# An antibody Fv against the SH2 domain of ZAP-70

## The starting design and its pose

The starting design was an antibody Fv that sat across the loops, a helix and nearby strands of an SH2 domain of the human tyrosine-protein kinase ZAP-70. All structures and effects on binding described here were a model's predictions, plausible guesses that were never measured.

Target sequence: FFYGSISRAEAEEHLKLAGMADGLFLLRQCLRSLGGYVLSLVHDVRFHHFPIERQLNGTYAIAGGKAHCGPAELCEFYSRDPDGLPCNLRKPC

Starting design: VH: QVQLVQSGAEVKKPGASVKVSCKAFGYTFTQGKMHWVRQAPGQGLEWVGWINPKFNVTNYAQKFQGRVTMTRDTSISTAYMELSRLRSDDTAVYYCARKIYRPKYEMIWGQGTMVTVSS VL: DIQMTQSPSSVSASVGDRVTIACRASESIRNYLNWYQQRPGKAPQLLIYAASSLASGVPSRFSGSGSGTDFTLTINSLQPEDFATYYCQQDYTETYTFGGGTKLEIK

Numbering is sequential along each chain. Binder residues are marked heavy or light, and unmarked residues belong to the target.

Heavy Lys33 formed a salt bridge with Asp81, heavy Trp50 lay against Pro82, and heavy Asn52 and Phe55 held the same target loop further along. Heavy Tyr101 and Arg102 reached the loop around Gly65, while the light chain gathered around Arg80 on the helix. Each round tested one or more swaps against the parent sequence, the best design up to that point.

## Light CDR3 beside Arg80 and Asp81

The first round changed light threonine 93, which only grazed Arg80 and Asp81, to aspartate. Predicted engagement of the target persisted essentially unchanged, and the parent stood. The aspartate remained peripheral; light Tyr96 gained a hydrogen bond to Asp81 while light Tyr32 lost hold of Arg80, changes that may have offset each other.

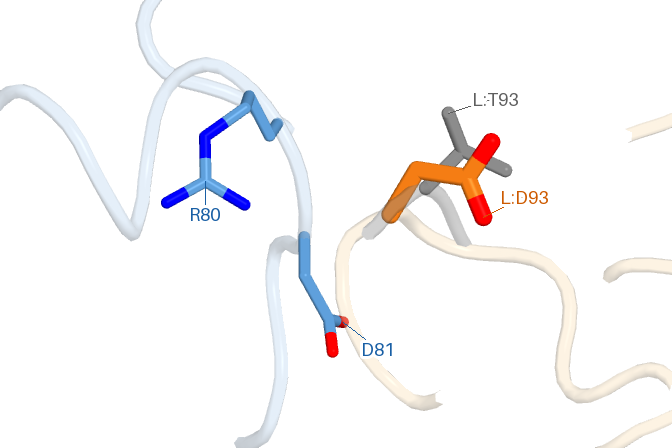
Light threonine 93 (gray) to aspartate (orange), with target Arg80 and Asp81 in blue. Dashes in these pictures mark polar contacts in a single prediction; the text follows the consensus of the predictions, so the two can differ.

Round two took the same threonine to serine. Given this swap, the binder was expected to bind worse, and it was dropped. Serine grazed the same residues, and the contacts did not explain the decline.

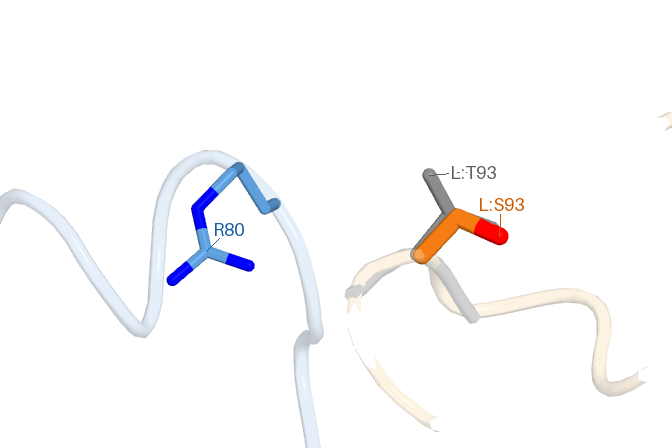
Light threonine 93 to serine, with target Arg80.

Round three changed light threonine 93 to asparagine. Modelled binding improved, making this the parent sequence. Asparagine also made little contact, but light Tyr96 gained its bond to Asp81, this time with light Tyr32 still holding Arg80. The benefit may therefore have been indirect.

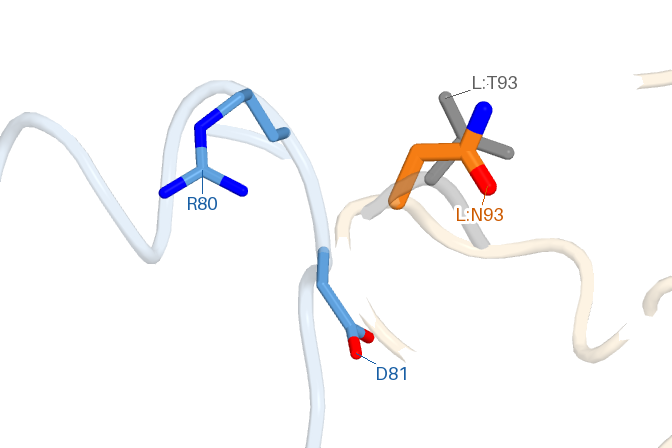
Light threonine 93 to asparagine, with target Arg80 and Asp81.

Round four changed light tyrosine 96, now bonded to and resting against Asp81, to asparagine. The swap weakened predicted binding and was discarded. Asparagine, probably too short to reach, made no stable contact, and light Tyr32 lost its hydrogen bond to Arg80.

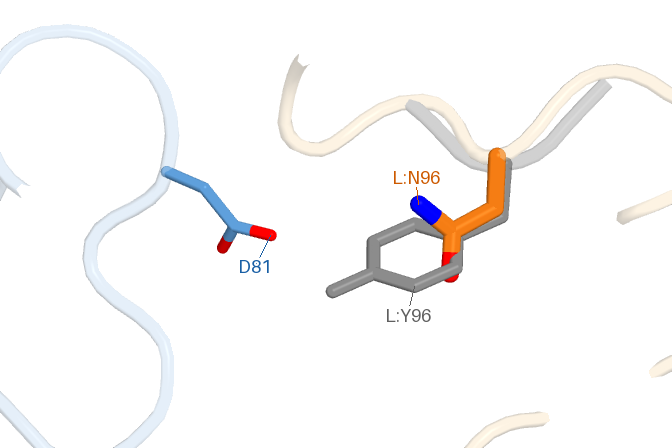
Light tyrosine 96 to asparagine, with target Asp81.

## Heavy CDR1 and CDR2 on the target loops

Round five changed heavy asparagine 52, hydrogen-bonded to the backbone of Gly84 and Leu85, to tyrosine. The variant was predicted to be a far worse binder and was rejected. It could not be placed reliably, perhaps because a bulky ring cannot reproduce a small amide's close bonds to the backbone.

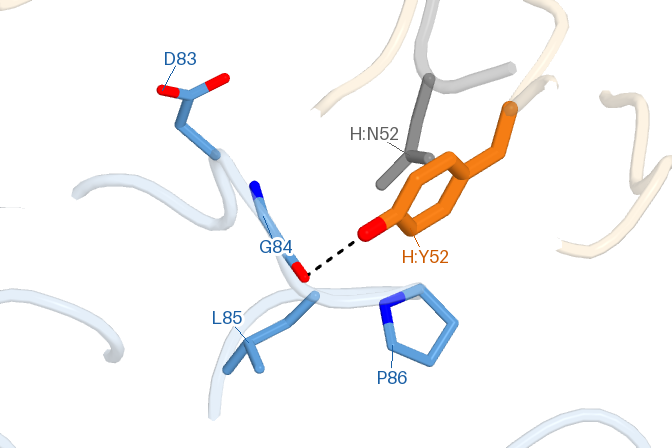
Heavy asparagine 52 to tyrosine, with target Asp83, Gly84, Leu85 and Pro86.

Round six changed heavy glutamine 31, which lay against Ala63 and Gly64, to tyrosine. This left the computed interaction much as it was, and glutamine stayed. The ring covered the same residues, apparently with little to gain from its size.

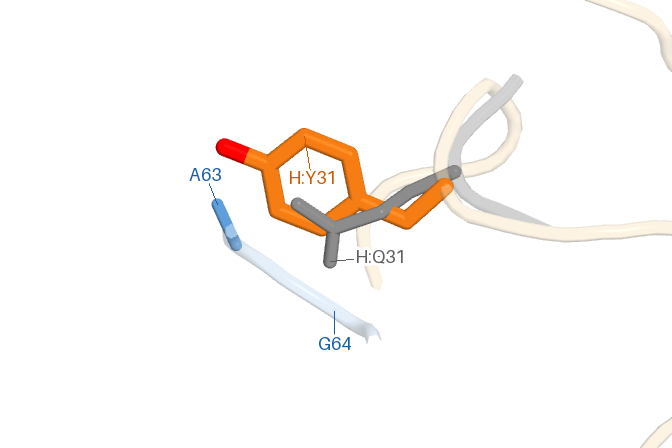
Heavy glutamine 31 to tyrosine, with target Ala63 and Gly64.

Round seven changed heavy lysine 33, which paired with Asp81 and touched Asp83, to arginine. Predicted engagement intensified, and the swap was carried forward. Arginine formed salt bridges with Asp81 and Asp83 and bonded to the Asp83 backbone, although light Tyr96 lost its bond to Asp81. The broad guanidinium group probably spanned the neighbouring carboxylates better than lysine's amine.

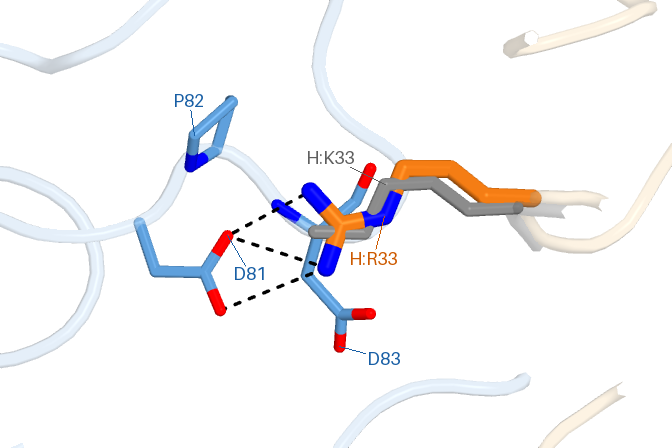
Heavy lysine 33 to arginine, with target Asp81, Pro82 and Asp83.

## Around the target helix and Pro82

Round eight combined heavy asparagine 52 to serine, light tyrosine 92 to aspartate and light glutamate 94 to arginine. The asparagine had held Gly84 and Leu85, and both light residues had bonded to Arg80 through their backbones. So altered, the binder was expected to bind far worse, and the parent was retained. No dependable pose emerged, and no single swap could be blamed.

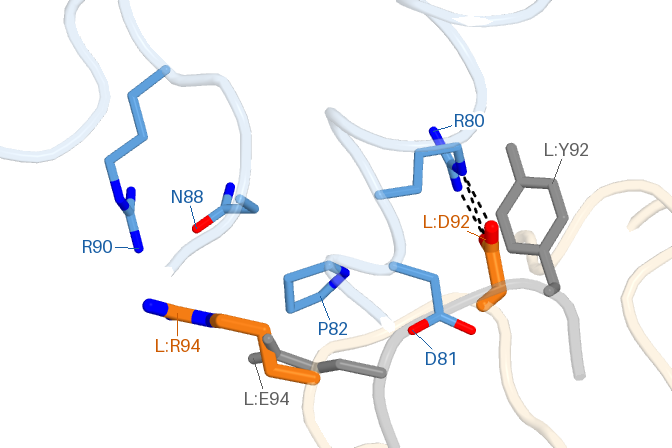
Light glutamate 94 to arginine and light tyrosine 92 to aspartate, with target Arg80, Asp81 and Pro82.

Round nine changed light tyrosine 96, by now only brushing Asp81, to tryptophan. Modelled binding held steady, and tyrosine remained. Tryptophan made no lasting contact, while heavy Arg102 gained a bond to the Ile62 backbone and the heavy chain's hold on Asp83 loosened. Aromatic bulk may explain why it was tolerated where asparagine was not, though the parent had changed in between.

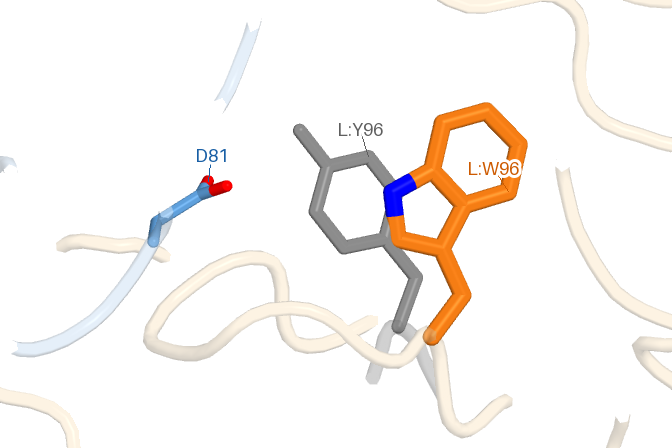
Light tyrosine 96 to tryptophan, with target Asp81.

Round ten combined heavy tryptophan 50 to glutamate, light arginine 30 to glutamine and light asparagine 93 to alanine. The old residues had respectively covered Pro82, paired with Glu76, and grazed Arg80 and Asp81. The swaps greatly weakened predicted binding and were discarded. All the new residues made only marginal contact, and heavy Arg33 lost its salt bridges, although heavy Lys99 picked up Asp81. Lost packing and a new acid near an acidic loop may both have contributed.

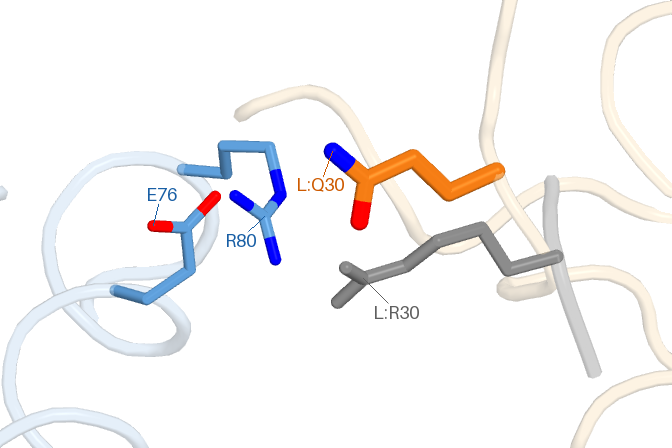
Light arginine 30 to glutamine, with target Glu76 and Arg80.

## Light CDR2 and heavy CDR3

Round eleven changed light serine 53, which had no stable target contact, to asparagine. This left the computed interaction alone and was not adopted. Asparagine likewise found no partner, suggesting that the position lay outside the interface.

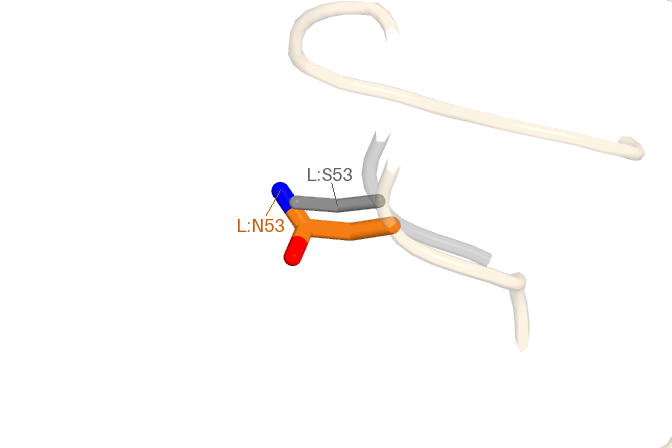
Light serine 53 to asparagine, with no target residue near enough to draw.

Round twelve combined heavy tyrosine 101 to arginine, heavy arginine 102 to tyrosine and the peripheral light asparagine 93 to tyrosine. Heavy Tyr101 had lain against Gly65, Lys66 and Asp83, bonding to the last, and heavy Arg102 had bonded to the Gly65 backbone. Predicted engagement waned sharply, and the parent stood. With no trustworthy pose, disruption of the heavy CDR3 contacts was only a plausible explanation.

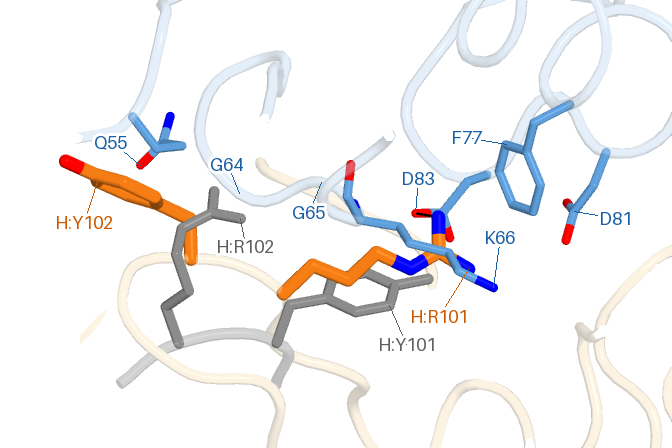
Heavy tyrosine 101 to arginine and heavy arginine 102 to tyrosine, with target Gly65, Lys66 and Asp83.

## Heavy CDR2 and the target strands

Round thirteen combined heavy valine 57 to lysine, light tyrosine 92 to phenylalanine and light glutamate 94 to glycine. The valine had scarcely reached His43 and Pro86, while both light residues had bonded to Arg80. Given these swaps, the binder was expected to bind slightly better, and it became the parent sequence. Lysine lay against His43 and hydrogen-bonded to it, phenylalanine kept the Arg80 contacts, and glycine lost its position's backbone bond. Heavy Arg33 also lost its bond to the Asp83 backbone. The His43 contact may have helped, but no swap was tested alone.

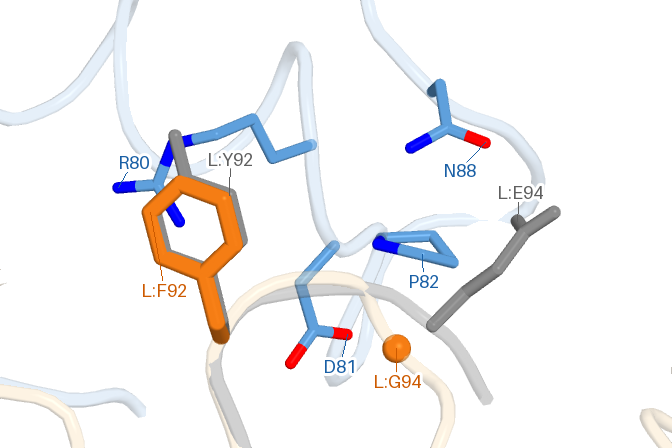
Light tyrosine 92 to phenylalanine and light glutamate 94 to glycine, with target Arg80, Asp81 and Pro82.

Round fourteen changed heavy phenylalanine 55, nestled among His48, Phe50, Leu85 and Pro86, to leucine. Modelled binding deteriorated severely, and phenylalanine was kept. The variant had no reliable pose, suggesting that this patch needed a broad, flat ring as well as hydrophobicity.

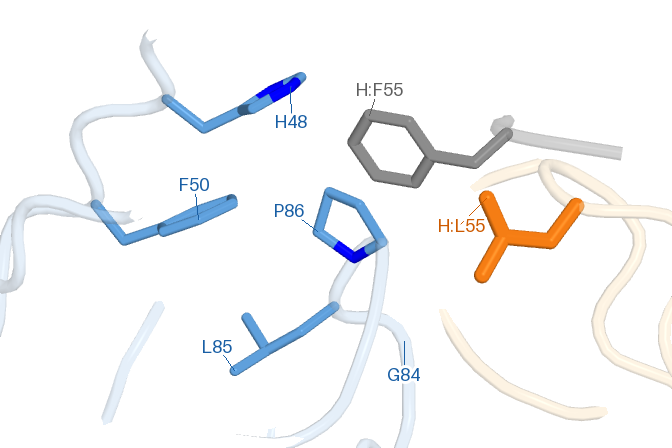
Heavy phenylalanine 55 to leucine, with target His48, Phe50, Leu85 and Pro86.

## The surface around Phe77, Asp81 and Asp83

Round fifteen combined heavy arginine 33 to lysine, heavy tyrosine 101 to arginine and light tyrosine 32 to phenylalanine. The old residues had respectively held Asp81 and Asp83, linked the Gly65 loop to Asp83, and engaged Phe77 and Arg80. The variant was predicted to be a far worse binder and was rejected. Its pose was uncertain. It reversed the favourable swap of round seven and shared heavy Arg101 with round twelve, so either may have contributed.

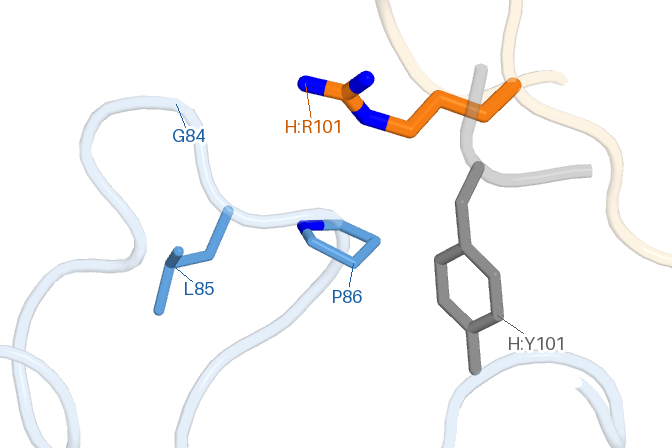
Heavy tyrosine 101 to arginine, with the old binder laid onto the new pose beside target Gly84, Leu85 and Pro86.

Round sixteen changed light aspartate 91, in faint contact with Asp81, to serine. This left the computed interaction about the same, and the parent stood. Serine was equally marginal, so any repulsion between the aspartates had probably been small.

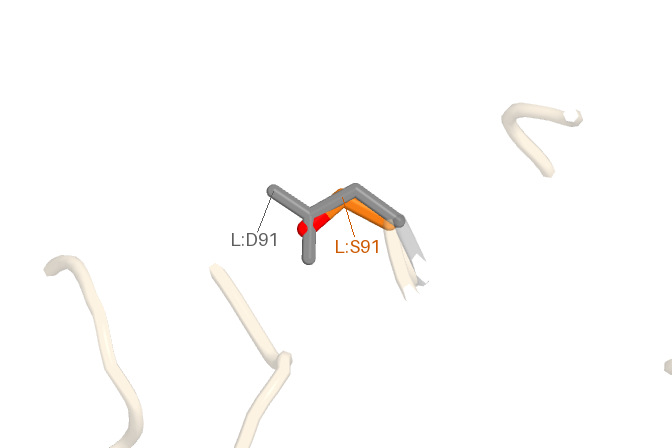
Light aspartate 91 to serine, with no target residue near enough to draw.

Round seventeen changed heavy tyrosine 101, still against Gly65, Lys66 and Asp83, to tryptophan. Predicted engagement persisted largely unchanged, and tyrosine was retained. The indole preserved those contacts, including the hydrogen bond, and reached Phe77, while heavy Arg102 met Gln55, Ala61 and Ala67. Heavy Gln31 left Gly64 and heavy Phe55 left Phe50, possibly cancelling the gains.

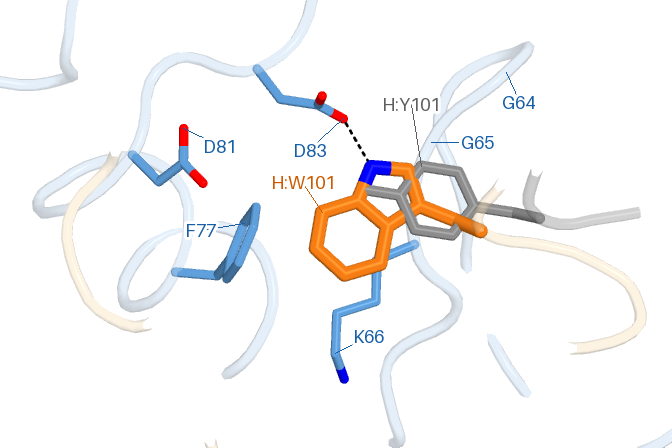
Heavy tyrosine 101 to tryptophan, with target Gly65, Lys66, Phe77 and Asp83.

## The interface as a whole

The best design came from round thirteen, carrying heavy Arg33 and Lys57 with light Phe92, Asn93 and Gly94. It had a confidently modelled interface and was predicted to bind far better than the start.

Final design: VH: QVQLVQSGAEVKKPGASVKVSCKAFGYTFTQGRMHWVRQAPGQGLEWVGWINPKFNKTNYAQKFQGRVTMTRDTSISTAYMELSRLRSDDTAVYYCARKIYRPKYEMIWGQGTMVTVSS VL: DIQMTQSPSSVSASVGDRVTIACRASESIRNYLNWYQQRPGKAPQLLIYAASSLASGVPSRFSGSGSGTDFTLTINSLQPEDFATYYCQQDFNGTYTFGGGTKLEIK

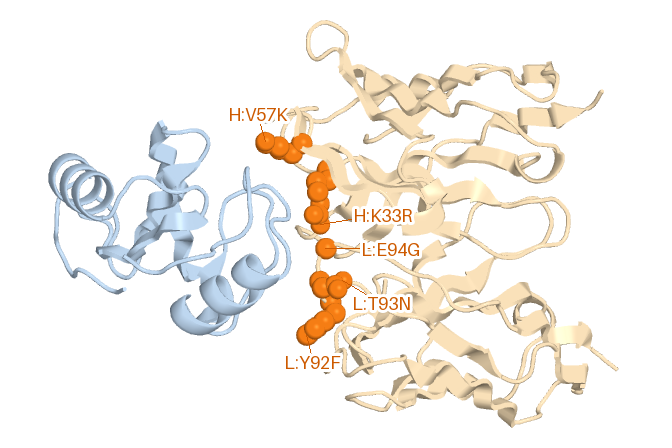
The final complex, with the target pale blue, the binder pale orange and side chains that differ from the start as orange spheres.

The predictions favoured a binder built around the target loop from Asp81 to Pro86: arginine at heavy 33 for the aspartates, a small amide at heavy 52 for the backbone, and phenylalanine at heavy 55 for the hydrophobic patch. Heavy 101 accepted either tyrosine or tryptophan, both aromatic hydrogen-bond donors. Aromatic rings at heavy 50, light 32 and light 92 covered Pro82 and Arg80, although none was varied alone. At the edge, asparagine was preferred at light 93, and lysine at heavy 57 possibly helped.

The predictions argued against a bulky ring at heavy 52, leucine at heavy 55, serine at light 93 and asparagine at light 96. They also disfavoured every combination that replaced an interface aromatic at heavy 50, heavy 101 or light 92 with a charged side chain.